Editing an antibody Fv against bacterial PhnB

The target is the bacterial PhnB protein, or possibly one domain of it: MNTIELDMIVTDSLVALRTYRSVFDVAVIQETSFDPGLNEAVFSIYGLTIHLLDENPDYQLAAPKENQIFPFWINVTVSDINITFNKALNSGFTEIQPITNIPDFGVSNAVLQDPFGYQWMLHEVHEEKSPEELEKMMKETFKG

The starting binder is an antibody Fv with chains VH and VL: VH: QVQLQESGPGLVAPSQSLSITCTVSGFSLAFQSVNWVRQPPGKGLEWLGMILSRGPTFYNSALKSRLSISKDNSKSQVFLKMNSLHTDDTARYYCARSEFGALAYWGQGTTLTVSS VL: DIVLTQSPASLSASVGETVTITCRASGNIKFRLAWYQQKQGKSPQLLVYYAFLLDDGVPSRFSGSGSGTQYSLKINSLQPEDFGSYYCQHSYRYPSTFGGGTKLEIK

Structure prediction before any mutation:
């Protein structure tokens, strides 16, 4: 059976696991207990399996550089964006974009950077919109 | 159960050498690093050095010329040696295991008195 | 070497008060800061690692915060068992160093 996971290289995989657990509801699948550079951890977050790997120059495993920009976010739909956002700020995340309510699209969004350099989009749906409704609203927005 | 226990000579004369043994249980020195920390009476904590699981050692810059840390993985022992002792080396000596970049497990410590 | 400057050196407070101890690093230590409590005659005990993560069993009235060169330990609603000495330590690079300590005394 085909499957997909996300591998994230971080400075310390065991610390990253505990950091994400303090912000999100995660299920720990496995983790090692070695010195830094030797560890890995696997967890499930809202149906996605993530594999955390310690940075290790000997194996060409590099964590994000300071100020590195990735062309993606890890987008997470949450039940209460205010609670998750505040947990993130208390767990070393940095605000990139504040909680922004977009009533016409029925959502609130925020963007945060975690202490390891990855960016997360928090997404809360207040009112689901059909693709047709979203397209209509986009057209009206562009009219100005 | 992770445990660390220090054993040492207690009293040593100035100019002589110190050897303290840290005996560990509940984990393997092949996969975990051990640190040494001391505390002079009534004073703060001073990091002395460490040995990584793979073998490299690192030392306090001011004490580096006098310190040596080694280990025997098969005996679960880590050794701290310090040469040319002064009375200022009087302190409680601890070994501690790192976890998450911090010293999560500490021994009870052993007191060294350097006195003529 | 990275130097940690801990302040205040001593602090008097009453049970029920909230106190904050600060630790300033001479260079960016990227959250690699731990906080320890030491009661008289005892080994130090880890409270906080990675600047903001509580060690298992540490009461939630303790919290760590900070980034870069500025870090803090906050103790809400002090209890009698919280009086003692507190130390910060960095593990960002070798050699590791401790702050000078903060003695927290009952007023």
């Amino acid at each position: 059976m085909n499957t997909i996971e996300l591998d994230m290289i971080v400075t310390d995989s065991l610390v990253a696991l505990r950091t994400y657990r303090s912000v999100f509801d995660v299920a720990v699948i496995q983790e090692t207990s070695f010195d830094p550079g030797l560890n890995e951890a696997v967890f499930s977050i809202y149906g996605l399996t993530i594999h955390l790997l310690d940075e290790n120059p000997d194996y060409q495993l590099a964590a994000p550089k300071e100020n590195q920009i990735f062309p993606f976010w890890i987008n997470v739909t949450v039940s209460d964006i205010n609670i998750t956002f505040n947990k993130a700020l208390n767990s070393g995340f940095t605000e990139i974009q504040p909680i922004t309510n977009i009533p016409d699209f029925g959502v609130s969004n925020a963007v945060l950077q975690d202490p390891f350099g990855y960016q997360w989009m928090l997404h809360e749906v207040h009112e689901e919109k059909s693709p047709e409704e979203l397209e209509k609203m986009m057209k009206e927005t562009f009219k100005g | 159960q992770v445990q660390l226990q220090e054993s040492g000579p207690g009293l040593v004369a100035p100019s002589q050498s110190l050897s303290i043994t840290c005996t560990v249980s509940g984990f393997s020195l092949a996969f975990q690093s051990v640190n040494w920390v001391r505390q002079p009476p009534g004073k703060g904590l001073e990091w002395l050095g460490m040995i990584l699981s793979r073998g490299p050692t690192f030392y306090n810059s001011a004490l580096k010329s006098r310190l040596s840390i080694s280990k025997d993985n098969s005996k679960s022992q880590v050794f701290l040696k310090m040469n040319s002792l002064h009375t200022d080396d009087t302190a409680r000596y601890y070994c501690a295991r790192s976890e998450f970049g911090a010293l999560a497990y500490w021994g009870q410590g052993t007191t060294l008195t350097v006195s003529s | 070497d990275i130097v940690l400057t801990q302040s205040p050196a001593s602090l008097s407070a009453s049970v029920g008060e909230t106190v904050t101890i600060t630790c300033r690093a001479s260079g960016n230590i990227k959250f690699r800061l731990a906080w320890y409590q030491q009661k008289q005659g005892k080994s130090p005990q880890l409270l906080v690692y990675y600047a903001f993560l509580l060690d298992d069993g540490v009461p939630s009235r303790f919290s760590g915060s900070g980034s870069g060169t500025q870090y803090s330990l906050k103790i809400n609603s002090l209890q009698p068992e919280d009086f003692g000495s507190y130390y910060c330590q960095h593990s960002y690079r070798y050699p590791s160093t401790f702050g000078g300590g903060t003695k927290l005394e009952i007023k």

Numbering runs sequentially along each chain and follows no antibody scheme. On one side of the site, VH meets a target loop containing S33, F34 and D35, largely through hydrogen bonds. On the other, VH F100 and VL share a target helix bearing L14, V15, R18 and T19, and VL extends over target S91, G92, P115 and F116.

All structures and binding changes here are computed, and none has been checked by experiment. Each step edits the best design so far, called the reference, and is compared with it.

1. Can I order S to H at VH position 33, R to N at VH position 54 and L to Q at VL position 53 without worrying about losing binding? Prediction: No, binding likely drops sharply. In the reference, VH S33 hydrogen-bonds to target D35, VH R54 touches target L38 and forms a salt bridge with target D58, and VL L53 rests against target R18. The variant cannot be placed reliably on the target. Crowding near D35 and loss of the charge pair are plausible causes, but their effects cannot be separated.

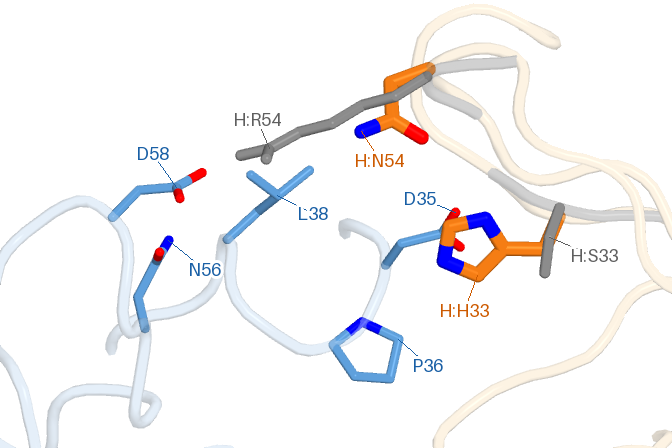
S to H at VH position 33 and R to N at VH position 54 are overlaid on the reference pose near target D35, L38 and D58, with old side chains gray, new ones orange and target residues blue. Here and below, any dashes link polar atoms that lie close in one sampled model; the discussion ignores those that don't recur across predictions.

2. Should E to Q at VH position 99 be considered a gain-of-binding edit? Prediction: Yes, it is expected to gain binding, and the variant becomes the reference. Neither side chain holds a steady contact with the target here, so contacts do not explain the gain. Glutamine keeps roughly the shape of glutamate without its negative charge, which may suit a site containing the acidic target residues D12 and D35.

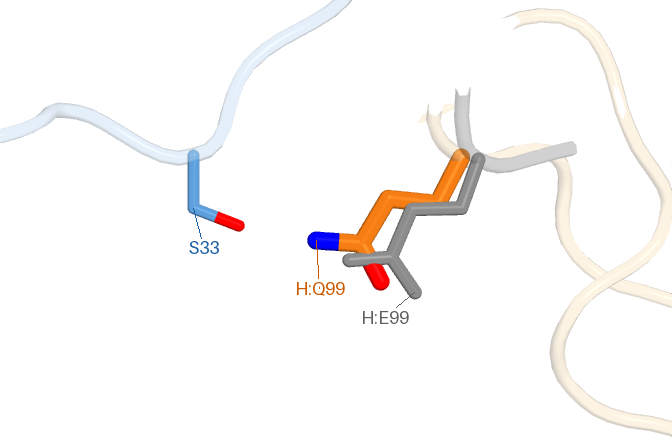
E to Q at VH position 99 is shown with target S33.

3. With S to G at VH position 33, F to L at VH position 100 and Y to D at VL position 49, is the variant a stronger binder than the reference or a weaker one? Prediction: A much weaker one in the model, so the reference stays. VH S33 bonds to target D35, VH F100 lies across target L14, V15 and R18, and the framework residue VL Y49 also leans on R18. No dependable pose emerges for the variant. Removing a hydroxyl and both rings probably costs hydrogen bonding and packing together.

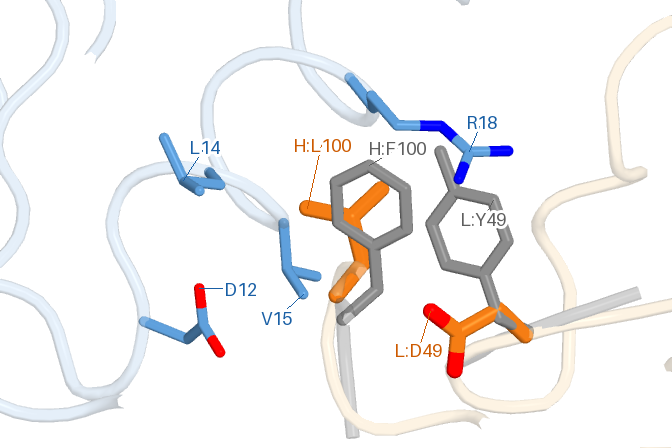
F to L at VH position 100 and Y to D at VL position 49 are shown with target D12, L14, V15 and R18.

4. What is the impact on binding of F to Y at VH position 31, Y to R at VL position 50 and D to N at VL position 56? Prediction: Computed binding strength decreases greatly, and the edits are dropped. VH F31 packs against target F34 and makes a backbone hydrogen bond with target D35. VL Y50 covers target V15 and F116, while VL D56 has no lasting contact. The new contacts are uncertain. A charged arginine on that nonpolar patch is a reasonable suspect, though it is not tested alone.

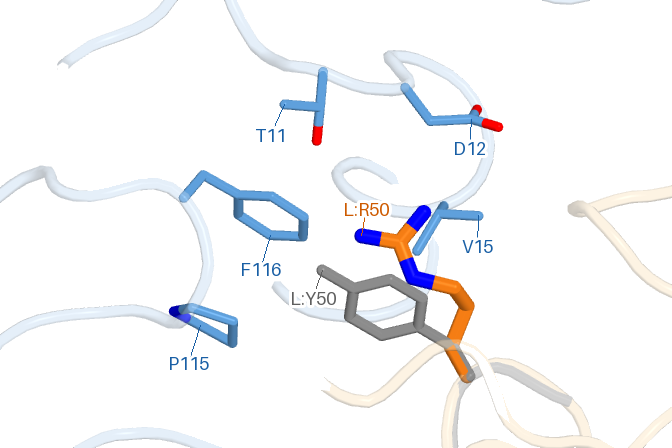
Y to R at VL position 50 is overlaid on the reference pose near target V15, P115 and F116.

5. Can I make S to N at VH position 53 and F to H at VL position 31 without losing binding? Prediction: No, a large loss is likely, and neither edit is kept. VH S53 holds target D35 through both backbone and side chain, and VL F31 sits against target G92 and P115. The model finds no convincing placement for the variant. Asparagine can also hydrogen-bond, but may be too long for the serine's position, and histidine offers a more polar ring than phenylalanine.

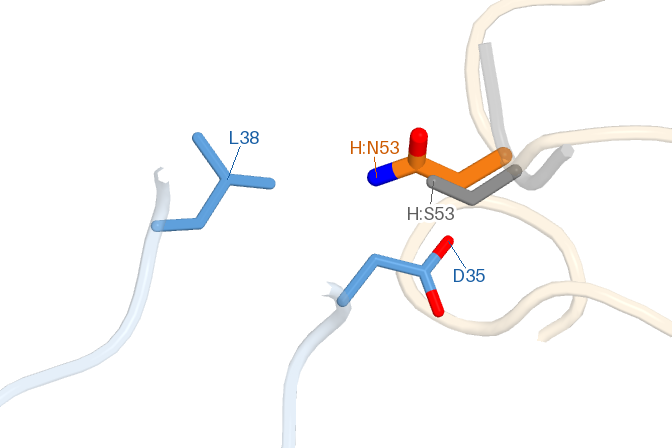
S to N at VH position 53 is shown with target D35 and L38.

6. Does F to L at VL position 31 count as a gain-of-binding edit? Prediction: No, it is expected to lose binding, so phenylalanine stays. The ring contacts target G92 and P115, whereas leucine only grazes P115. Flat aromatic faces often fit well against proline and the exposed backbone of glycine. This single edit suggests that hydrophobicity alone is not enough here.

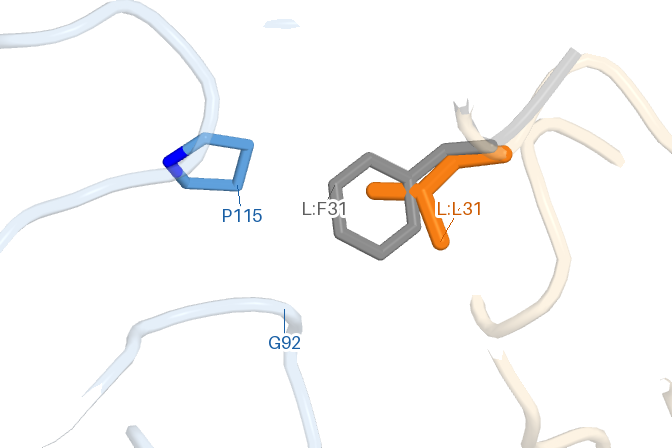
F to L at VL position 31 is shown with target G92 and P115.

7. Which better describes the variant with L to Y at VL position 53, stronger than the reference or weaker? Prediction: Far weaker, as modelled, and leucine is retained. Leucine lies against target R18, while the tyrosine variant has no trustworthy pose from which to read contacts. The larger, stiffer side chain may not fit beside the target helix.

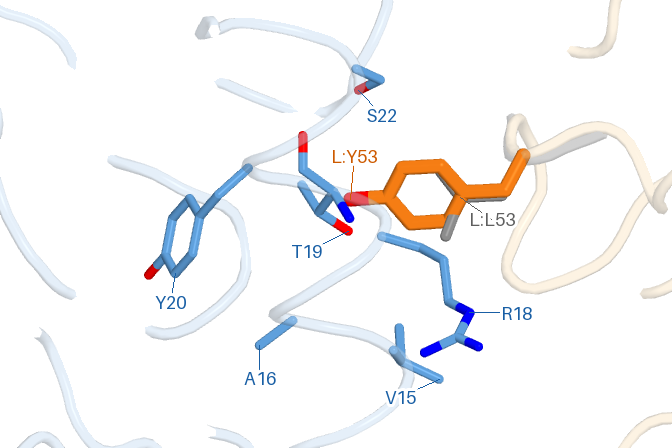
L to Y at VL position 53 is overlaid on the reference pose near target V15, R18, T19 and S22.

8. How do L to R at VH position 52 and Y to F at VL position 50 affect binding strength? Prediction: Computed strength increases, and both edits enter the reference. VH residue 52 only brushes target D35 before and after. VL F50 keeps the tyrosine's packing with target V15 and F116 and adds target P115. Nearby, VL R32 regains the hydrogen bond to target T11 seen in the starting design. A less polar ring may suit the patch, or a positive charge may help near D35, but neither edit can claim the gain alone.

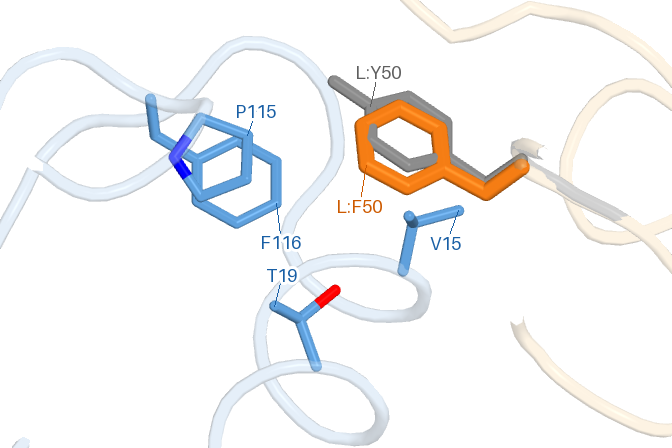
Y to F at VL position 50 is shown with target V15, T19, P115 and F116.

9. Can I order F to L at VH position 31, Q to N at VH position 32 and R to Y at VL position 32 without risking binding? Prediction: Yes, binding should improve, and this variant becomes the reference. VH L31 preserves the packing with target F34 and the backbone bond to target D35, and VL Y32 bonds to target T11 as arginine does. The shorter VH N32 gives up a hydrogen bond to the backbone of target S33 and merely skims that loop. However, VH R97 now bonds to target S33, and VH S53 packs against D35. The loop may sit more snugly as a joint effect of the edits.

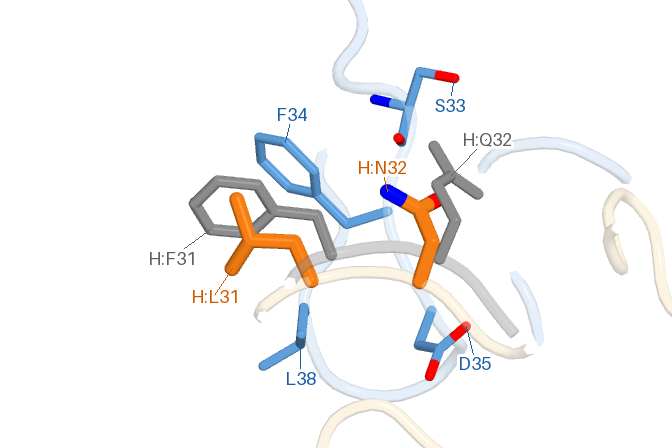
F to L at VH position 31 and Q to N at VH position 32 are shown with target S33, F34, D35 and L38.

10. Do S to K at VH position 53, G to A at VH position 101 and Y to H at VL position 32 make a gain-of-binding variant? Prediction: No, the expected loss is large, and the reference stands. VH S53 bonds to and packs against target D35, VH G101 lightly touches target D12, and VL Y32 bonds to target T11. The variant's placement is unresolved. Although lysine complements D35 in charge, it may be too long for a spot where serine fits closely. The accompanying edits could also contribute.

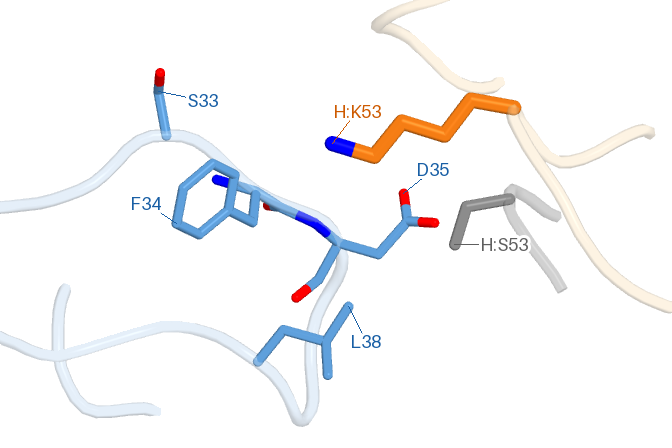
S to K at VH position 53 is shown with target S33, F34, D35 and L38.

11. Do S to D at VH position 98 and G to Y at VH position 101 give a stronger binder or a weaker one? Prediction: A weaker one in the model, so both edits are discarded. VH residue 98 makes no stable target contact in either form. VH Y101 packs against target D12 and P36, where glycine hardly reaches D12, so the added contact does not explain the loss. An extra negative charge near an acidic site is one possible cause.

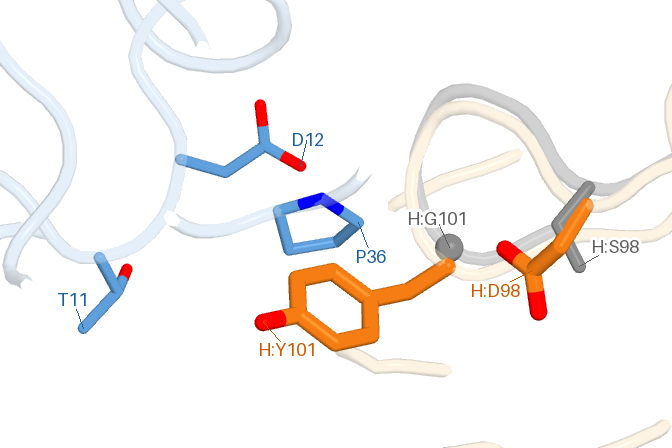
G to Y at VH position 101 and S to D at VH position 98 are shown with target T11, D12 and P36.

12. What does R to K at VL position 93 do to binding strength? Prediction: Computed strength is essentially unaffected, and the reference is unchanged. Neither residue engages the target steadily. Both are long and positively charged, so the target probably encounters much the same surface.

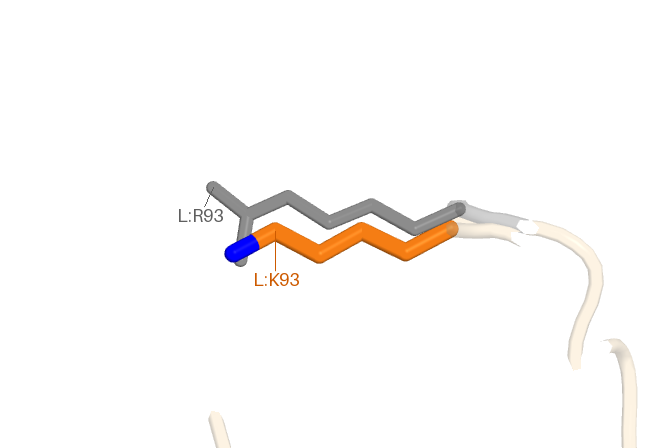
R to K at VL position 93 is shown, with no target residue close enough to draw.

13. Can I order F to T at VL position 52 and expect to keep binding? Prediction: No, binding likely falls steeply, so the edit is set aside. Phenylalanine spans target T19, S91 and G92, while threonine makes only glancing contact with target N90 and S91. VL L53 picks up packing with T19, and VH S53 loses its packing with target D35. The ring appears to bridge a gap that a short side chain cannot fill.

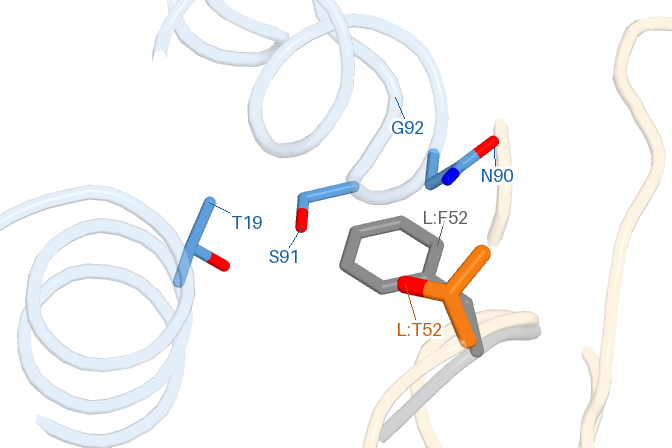
F to T at VL position 52 is shown with target T19, N90, S91 and G92.

14. Should F to Y at VL position 50 with F to Q at VL position 52 be considered a gain-of-binding variant? Prediction: No, it is expected to lose much of its binding and is not kept. VL Y50 contacts target V15, P115 and F116 just as phenylalanine does. VL Q52 retains target S91 but loses target T19 and G92. Together with step 13, this points toward the missing ring at position 52, although the restored hydroxyl at position 50 may also have a cost.

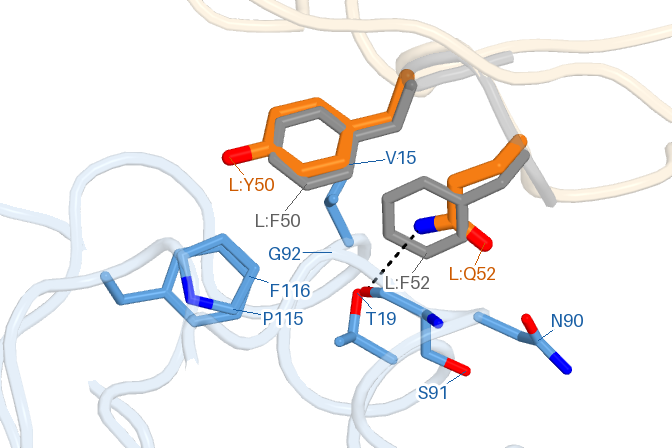
F to Y at VL position 50 and F to Q at VL position 52 are shown with target V15, T19, S91, G92, P115 and F116.

15. Is the variant with G to F at VH position 101 a stronger binder than the reference or a weaker one? Prediction: Neither; modelled binding is about equal, and glycine stays. Phenylalanine replaces a faint touch on target D12 with packing against target D12 and P36, to no evident benefit. Since a ring is tolerated here, the loss in step 11 more likely comes from VH D98 or the tyrosine hydroxyl than from bulk alone.

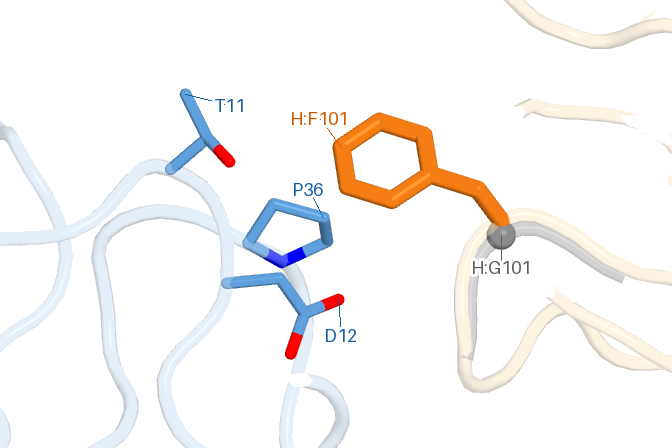
G to F at VH position 101 is shown with target T11, D12 and P36.

16. What is the impact of K to Y at VL position 30, F to Y at VL position 52 and L to E at VL position 53? Prediction: Computed binding strength decreases greatly, and the reference holds. VL K30 forms a salt bridge with target E66, VL F52 covers target T19, S91 and G92, and VL L53 rests on target R18. The variant yields no reliable complex. Tyrosine cannot preserve the salt bridge, and the other edits add polarity at packing positions. Any attraction between the new glutamate and R18 seems insufficient to compensate.

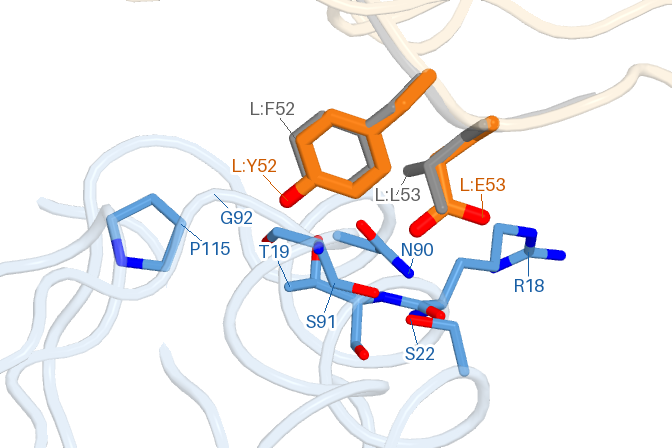
F to Y at VL position 52 and L to E at VL position 53 are overlaid on the reference pose near target R18, T19, S91 and G92.

The best design overall is the reference established in step 9: VH: QVQLQESGPGLVAPSQSLSITCTVSGFSLALNSVNWVRQPPGKGLEWLGMIRSRGPTFYNSALKSRLSISKDNSKSQVFLKMNSLHTDDTARYYCARSQFGALAYWGQGTTLTVSS VL: DIVLTQSPASLSASVGETVTITCRASGNIKFYLAWYQQKQGKSPQLLVYFAFLLDDGVPSRFSGSGSGTQYSLKINSLQPEDFGSYYCQHSYRYPSTFGGGTKLEIK

It carries the edits of steps 2, 8 and 9, giving VH L31, N32, R52 and Q99 and VL Y32 and F50. It is predicted to bind far better than the starting design, and its interface is modelled with confidence.

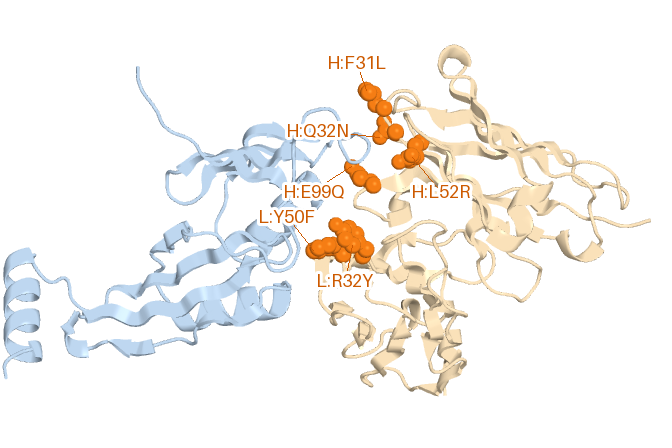
The whole final complex shows the target in pale blue and the binder in pale orange, with side chains that differ from the start as orange spheres.

At the target loop, the predictions favor small hydrogen-bonding side chains around target D35, supplied by VH S33 and S53. Every variant replacing either serine fares much worse, though always alongside other edits. VH position 31 contributes a backbone bond and nonpolar packing against target F34, for which leucine suffices. In the final model, VH R97 and Q99 both bond to target S33.

Across the helix and the neighboring patch, the predictions favor nonpolar side chains of the appropriate shape. Single edits support phenylalanine at VL positions 31 and 52 and leucine at VL position 53. The final interface also uses the rings of VH F100, VL Y49 and VL F50, the hydrogen bond from VL Y32 to target T11, and the salt bridge from VL K30 to target E66, although their individual worth is untested.

The predictions argue against removing the rings at VL positions 31 and 52 or adding one at VL position 53. More tentatively, they discourage lengthening the serines, putting charge on the nonpolar patch and placing acidic residues at VH positions 98 and 99. Extra contact alone, as at VH position 101, brings no predicted gain.